Biochemist: The target is bacterial thiazole synthase: MPWQLGPLEFSNRLILGTGKYPSFDIMQACHQAAAVEMVTLAVRRFDLSAEGEANILHWILPHLRILPNTAGCYTADDAVRVARLAREALQTDWIKLEVIGDPHSLYPDNEATLAAARELVKDKFIVLPYVNADPILAKKLADVGCAAVMPLGSAIGSGQGVQNPSTLQLISETLKPYKIPMIVDAGVGTASDACIAMELGADGVLMNTAVAEARNPVVMAEAMRAAVQAGRLAFEAGRMPHRSTAQASSPLQGIIASTTQHDGAPK

The starting nanobody, numbered sequentially, is: QVQLVESGGGLVQAGGSLRLSCAASGFTYRIGWMAWYRQAPGKEREWVAAIFVSLGIKKYADSVKGRFTISRDNAKNTVYLQMNSLKPEDTAVYYCYVRSLYHYWGQGTQVTVSA

Computed backbone of the complex, before any changes:
Amino acid sequence: MPWQLGPLEFSNRLILGTGKYPSFDIMQACHQAAAVEMVTLAVRRFDLSAEGEANILHWILPHLRILPNTAGCYTADDAVRVARLAREALQTDWIKLEVIGDPHSLYPDNEATLAAARELVKDKFIVLPYVNADPILAKKLADVGCAAVMPLGSAIGSGQGVQNPSTLQLISETLKPYKIPMIVDAGVGTASDACIAMELGADGVLMNTAVAEARNPVVMAEAMRAAVQAGRLAFEAGRMPHRSTAQASSPLQGIIASTTQHDGAPK
Amino acid sequence: QVQLVESGGGLVQAGGSLRLSCAASGFTYRIGWMAWYRQAPGKEREWVAAIFVSLGIKKYADSVKGRFTISRDNAKNTVYLQMNSLKPEDTAVYYCYVRSLYHYWGQGTQVTVSA
Repeated sequence: MPWQLGPLEFSNRLILGTGKYPSFDIMQACHQAAAVEMVTLAVRRFDLSAEGEANILHWILPHLRILPNTAGCYTADDAVRVARLAREALQTDWIKLEVIGDPHSLYPDNEATLAAARELVKDKFIVLPYVNADPILAKKLADVGCAAVMPLGSAIGSGQGVQNPSTLQLISETLKPYKIPMIVDAGVGTASDACIAMELGADGVLMNTAVAEARNPVVMAEAMRAAVQAGRLAFEAGRMPHRSTAQASSPLQGIIASTTQHDGAPK
Repeated sequence: QVQLVESGGGLVQAGGSLRLSCAASGFTYRIGWMAWYRQAPGKEREWVAAIFVSLGIKKYADSVKGRFTISRDNAKNTVYLQMNSLKPEDTAVYYCYVRSLYHYWGQGTQVTVSA
């Protein structure tokens, strides 16, 4: 089922990165196996002036949309500067906005991210901010005109999965009136993590390390494609209610009425 | 309004050459890739050659390396595909592709290479 992200409609809810692959040809194979429509690119990590096969752009299929990111930025001003450089180098208005608050944990600085997002939206970027899972911040990012909100599931590269499920559900509900997607980013380690994120109401999932560092990256890319599809279908189908006790398929009233217990139990 | 106008297709004998051109006009958004794809009967559309406009990065499918050259006229947003040493296997409809905010495809131009 298609979904909206900024001015565009996408059919694939999985977004993959470009980092940490054993080789660029394996990266390309993963992008094809997952049938992604958008990939992230850390502009400062790659030499975009390199010749031929040394240039990562040689390996990104031309129909894929590139989502540059401001990886390695620790202040709003630096992130805005990097975003403007990325726009000119890659000729796209899309930006994954990252402003890191702590170099050890790599958690985002929510205040700086909001400040940078406001400036970049004014400058006509299609802004996808990477943030902590916070429904109030999500509302503020929607109010300033971001195209999506990208709450983390857990720490970047940790593989610890979704650690804040009720908060992600609340963010999903908070964003509904704004009609912008929630894209769960970071912490996915395996297919079940991606599936859970989708079941919680994510419109998309973004990952890099889980595929790139898998023992077989191409098979993991296929698995992630299937998990995102399955999780989205399960979300749309609606989960059965949680129940604290078993529910028998047949009443037991006739059986209980034939026995008497020590205190004259009701019938 | 966005337009892609392809030209230069036709019939040619094996070993011959053709030059395709695609004039792109009417774009209000930045252009990233300009490319040529092709589709032979009964096959899926495949990329042939691409150029990333701002950086001049060129790439080619393995089947055409050394025989085909992509180039562009920066002033007119026109991309060319010089096709040399043509083989019957190169017979296909060739499509101009531009990636801007949206995906844009030309209507295609037929290239037929006779034995």

Structural biologist: All structures and outcomes here are computed rather than measured, so they are plausible but unverified.

Biochemist: What does R30K+S54Y+L55F do?

Structural biologist: Predicted affinity is far lower. The binder's Arg30, in CDR1, forms salt bridges with the target's Glu88 and Asp93, while its Ser54, in CDR2, hydrogen-bonds to the target's Ala89 backbone. Lysine keeps the charge but offers fewer bonding directions, and both CDR2 changes add bulk. The mutant has no reliable placement, so its contacts are unknown.

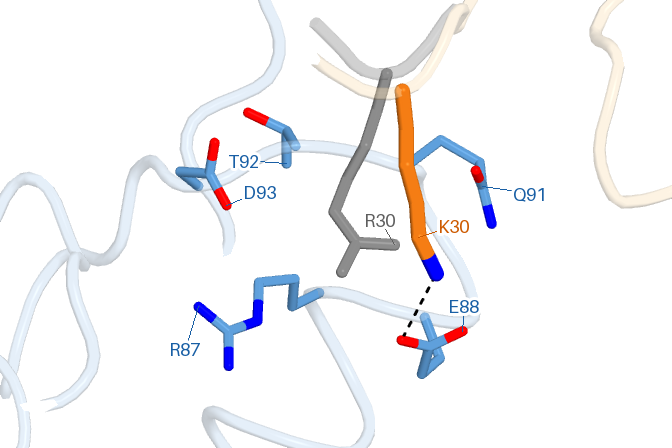
R30K near target Arg87, Glu88, Gln91 and Asp93, with the old side chain gray, the new one orange and target residues blue. These views use one predicted model apiece and draw its polar contacts as dashes; some don't hold up in repeat predictions, and the text doesn't count them.

Biochemist: And R30F+L55I+Y102I?

Structural biologist: It ranks far worse than the start and cannot be placed confidently. Phenylalanine cannot replace Arg30's salt bridges, and isoleucine removes the CDR3 ring lying against the target's Leu8. Either could matter.

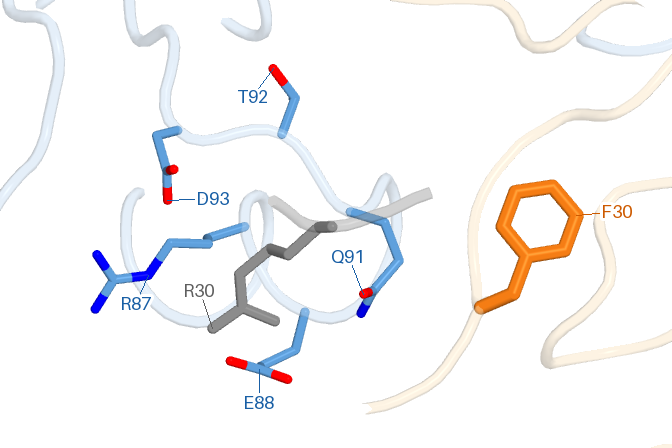
R30F overlaid on the earlier pose, near target Glu88 and Asp93.

Biochemist: What about I57N+K58H+K59N, all in CDR2?

Structural biologist: Much lower predicted affinity, with an uncertain pose. The binder's Lys59 hydrogen-bonds to the backbone of target His58 and Ile60, which a short asparagine may not reach. Binder Ile57 rests against target Asn55, whereas Lys58 makes little contact.

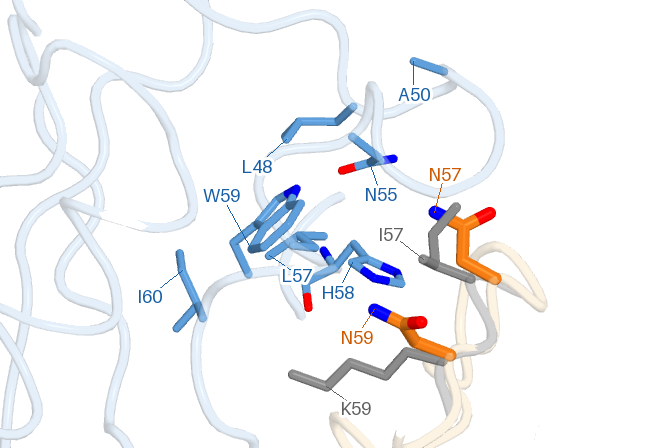
K59N and I57N overlaid on the earlier pose, near target Asn55, His58 and Ile60.

Biochemist: How does S54K+L55A+Y102F fare?

Structural biologist: Far worse in the ranking, with no dependable pose. Lysine puts a long, charged chain where the binder's small Ser54 meets target Gln91, which may fit poorly. The other changes trim a marginal leucine and remove a hydroxyl.

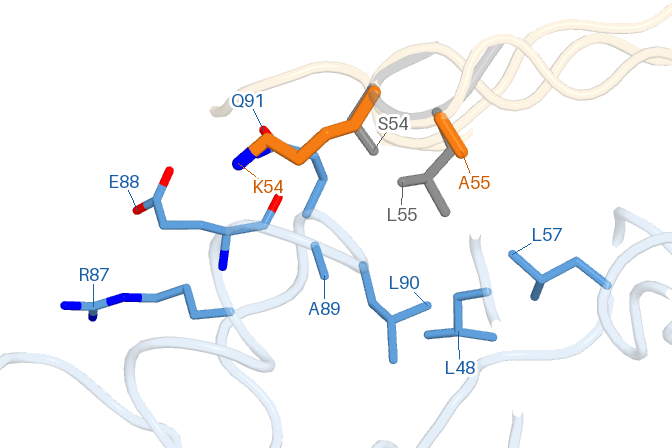
S54K and L55A overlaid on the earlier pose, near target Leu57, Ala89 and Gln91.

Biochemist: And G32A+H103N?

Structural biologist: Its predicted affinity is much lower, and its position unresolved. The binder's His103 leans on target His63 and hydrogen-bonds to Arg65, while its Gly32 only grazes target Gln91. Asparagine can hydrogen-bond too, so these contacts don't settle the cause.

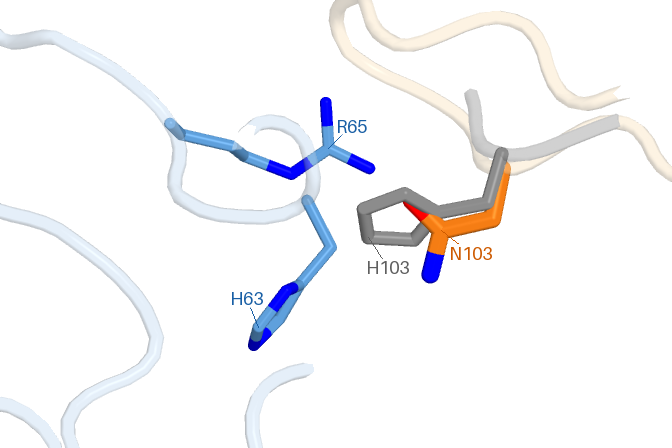
H103N overlaid on the earlier pose, beside target His63 and Arg65.

Biochemist: What happens with R30S+S54D+Y97H?

Structural biologist: This mutant ranks far below the start, without a trustworthy pose. Removing Arg30 and adding aspartate makes the binder more negative near the target's Glu88, plausibly a poor match. Histidine also shrinks the CDR3 ring that meets target His63.

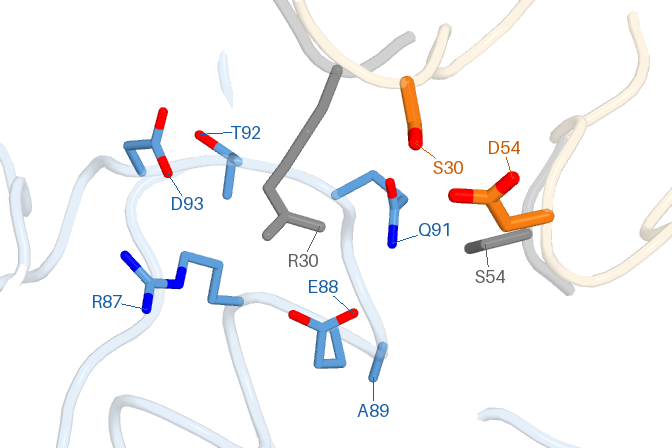
R30S and S54D overlaid on the earlier pose, near target Glu88, Ala89 and Asp93.

Biochemist: How about W33Y+S54L+L101N?

Structural biologist: Predicted affinity is far lower, and docking is uncertain. The binder's Trp33 lies against target Pro62, and its Leu101 against target Pro7 and Leu8. A smaller ring and a polar amide may cover these nonpolar surfaces less well.

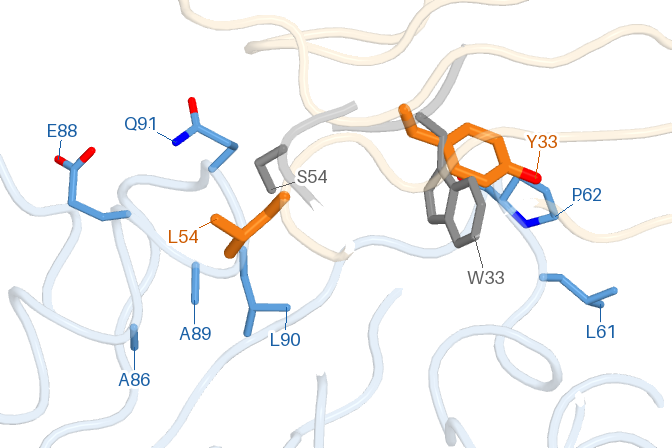
S54L and W33Y overlaid on the earlier pose, near target Pro62, Ala89 and Gln91.

Biochemist: And R30L+I57F?

Structural biologist: It ranks much worse, with no credible placement. Leucine might mimic Arg30's nonpolar stem against target Arg87 and Gln91, but cannot pair with the acids. Phenylalanine could also crowd target Asn55.

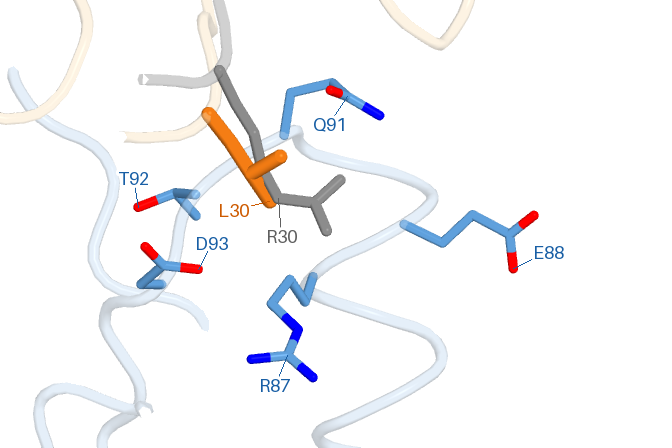
R30L beside target Arg87, Glu88, Gln91 and Asp93.

Biochemist: What does W33L+Y102E give?

Structural biologist: Far lower predicted affinity and no settled pose. The binder loses aromatic rings facing target Pro62 and Leu8. Glutamate beside that leucine could be costly, since burying a charge strips it of water.

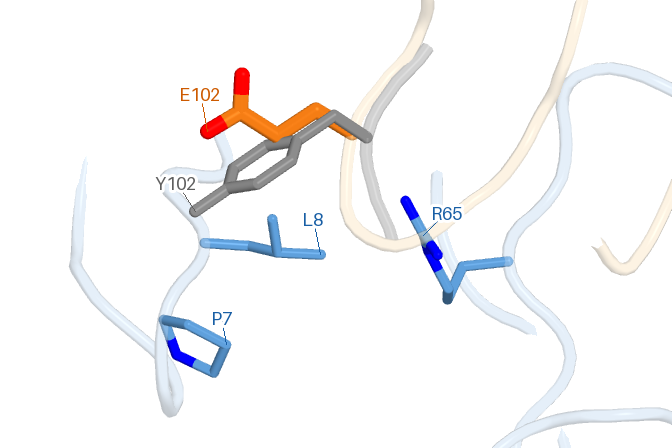
Y102E near target Pro7, Leu8 and Arg65.

Biochemist: And L101N+Y102F, both in CDR3?

Structural biologist: This pair ranks far worse and docks ambiguously. The binder's Leu101 bonds to target Arg65 through its backbone, which asparagine could also do. I suspect lost nonpolar contact with target Pro7 and Leu8, though the tyrosine's hydroxyl may matter.

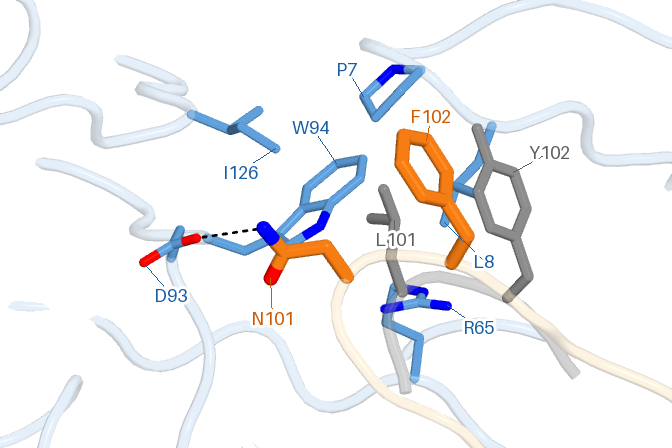
L101N and Y102F near target Pro7, Leu8 and Arg65.

Biochemist: How does R30K+G32T+L101A compare?

Structural biologist: Predicted affinity is again much lower, with the pose in doubt. Alanine keeps binder position 101 nonpolar but may be too short for target Pro7 and Leu8. Replacing Arg30 and the flexible Gly32 could also disturb CDR1.

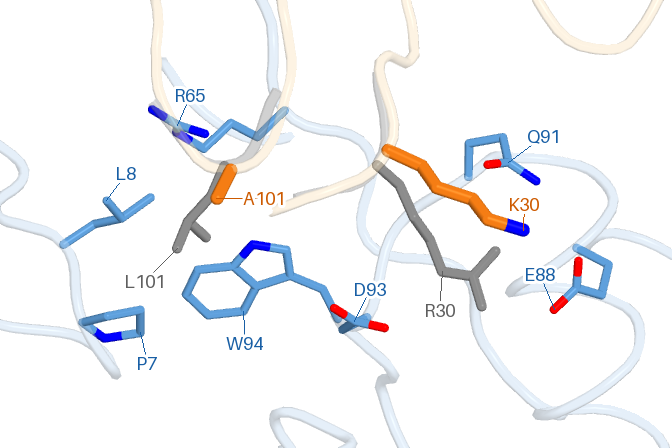
R30K and L101A overlaid on the earlier pose, near target Pro7, Leu8, Glu88 and Asp93.

Biochemist: What about W33L+I57T+Y97E?

Structural biologist: It ranks far worse and cannot be positioned reliably, so the start remains the best design so far. Smaller side chains replace those meeting target Pro62, Asn55 and His63, perhaps leaving that stretch poorly covered.

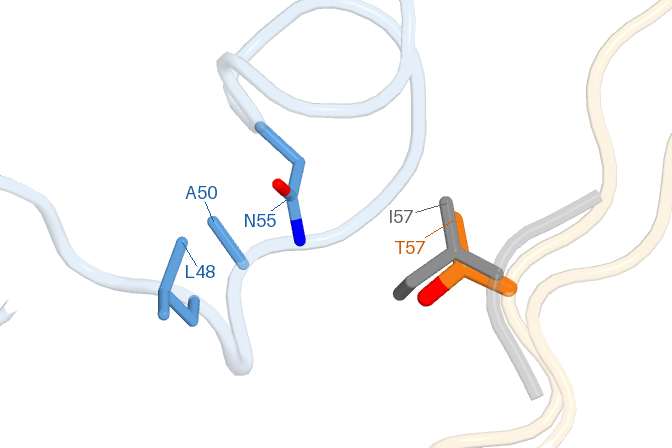
I57T overlaid on the earlier pose, near target Leu48, Ala50 and Asn55.

Biochemist: And S54V+R99N+H103P?

Structural biologist: Predicted affinity is far higher, making this the best design so far. The binder's Arg99 sat near the target's positively charged Arg65. Asn99 hydrogen-bonds to that arginine instead, and keeps the bond to the target's Pro62 backbone. Relieving repulsion is a plausible explanation, though no change is isolated.

Binder Val54 gives up the bond to target Ala89 but still touches Gln91, while binder Pro103 loses the histidine's bond to target Arg65. Elsewhere, the binder's Ala35 now meets target Pro62, its Tyr37 hydrogen-bonds to His63, and its Tyr102 reaches Pro7.

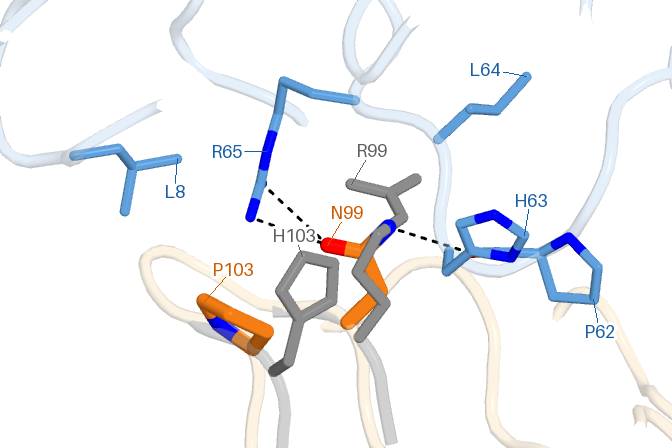
R99N and H103P near target Pro62, His63 and Arg65.

Biochemist: Building on that, what does L55F+S100D+Y102M do?

Structural biologist: It ranks far worse than the best design so far, with no convincing pose. The binder's Ser100 bonds to target Arg65 through its backbone, so aspartate's opposite charge need not help. Methionine removes the ring against target Pro7 and Leu8, and phenylalanine enlarges a marginal CDR2 contact.

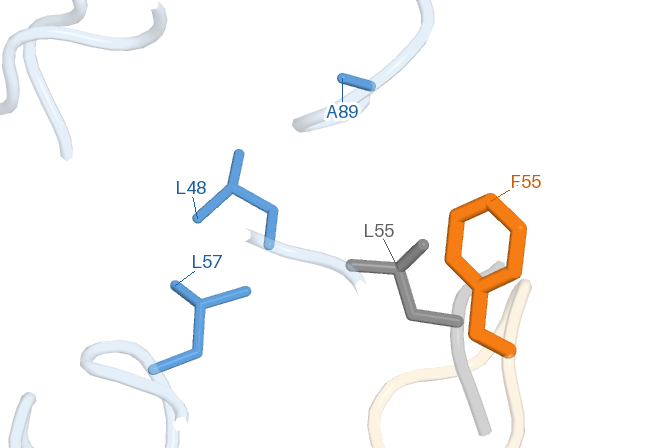
L55F overlaid on the earlier pose, near target Leu48, Leu57 and Ala89.

Biochemist: And R30E+F52L+L55A?

Structural biologist: Much lower predicted affinity and an unreliable pose, so these changes are dropped. Glutamate might suit target Arg87, but would probably repel Glu88 and Asp93. Leucine also offers less surface than the binder's Phe52 does to target Leu57 and Leu90.

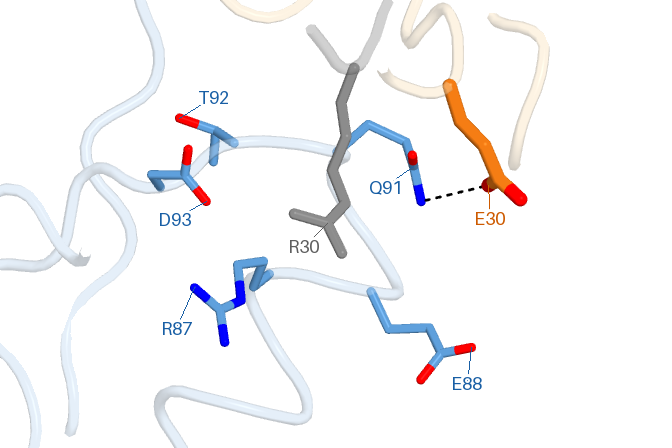
R30E beside target Arg87, Glu88 and Asp93.

Biochemist: What about A50S+P103N?

Structural biologist: This ranks better and is kept. The binder's Asn103 hydrogen-bonds to target Arg65, which proline scarcely touched, and the binder's Tyr102 backbone now bonds there too. That may outweigh binder Ser50 making less contact with target Pro62 than alanine did.

Packing shifts as well. Binder Phe52 trades target Leu90 for Ile66, and binder Ile57 meets target His58, while binder Trp33 and Ala35 leave target Leu57 and Pro62, respectively. H103N appeared earlier in a much worse mutant with G32A, so asparagine's value may depend on the accompanying changes.

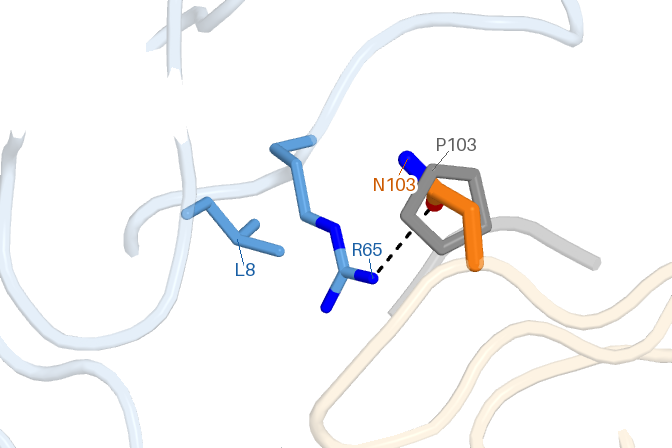
P103N near target Leu8 and Arg65.

Biochemist: Which design is best overall?

Structural biologist: That one, carrying A50S+S54V+R99N+H103N relative to the start. It ranks far better than the start, with a confidently predicted interface: QVQLVESGGGLVQAGGSLRLSCAASGFTYRIGWMAWYRQAPGKEREWVASIFVVLGIKKYADSVKGRFTISRDNAKNTVYLQMNSLKPEDTAVYYCYVNSLYNYWGQGTQVTVSA

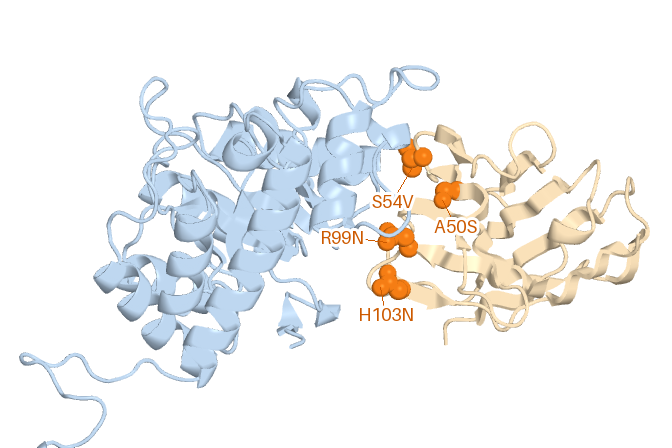
The final complex, with the target pale blue, the binder pale orange and side chains that differ from the start as orange spheres.

Biochemist: What does this target want from a binder?

Structural biologist: The predictions favor neutral hydrogen-bonding partners around the target's Arg65, supplied here by binder Asn103 and the backbone at 100 and 102. They also favor arginine at binder position 30 for target Glu88 and Asp93, and a long lysine at 59 to reach the backbone of target Leu57 and Ile60.

Nonpolar contacts complete the modelled interface. The binder's Trp33 meets target Leu64, its Trp47 meets Pro62, its Phe52 meets Leu57 and Ile66, and its Leu101 and Tyr102 meet Pro7. Binder Val54, Leu55 and Ile57 rest against target Gln91, Ala89 and His58, respectively.

Since changes always come in groups, the cautions are inferences. The predictions favor avoiding positive charge at binder position 99, bulky or charged residues at 54, replacement of Arg30, and smaller side chains at the nonpolar contacts.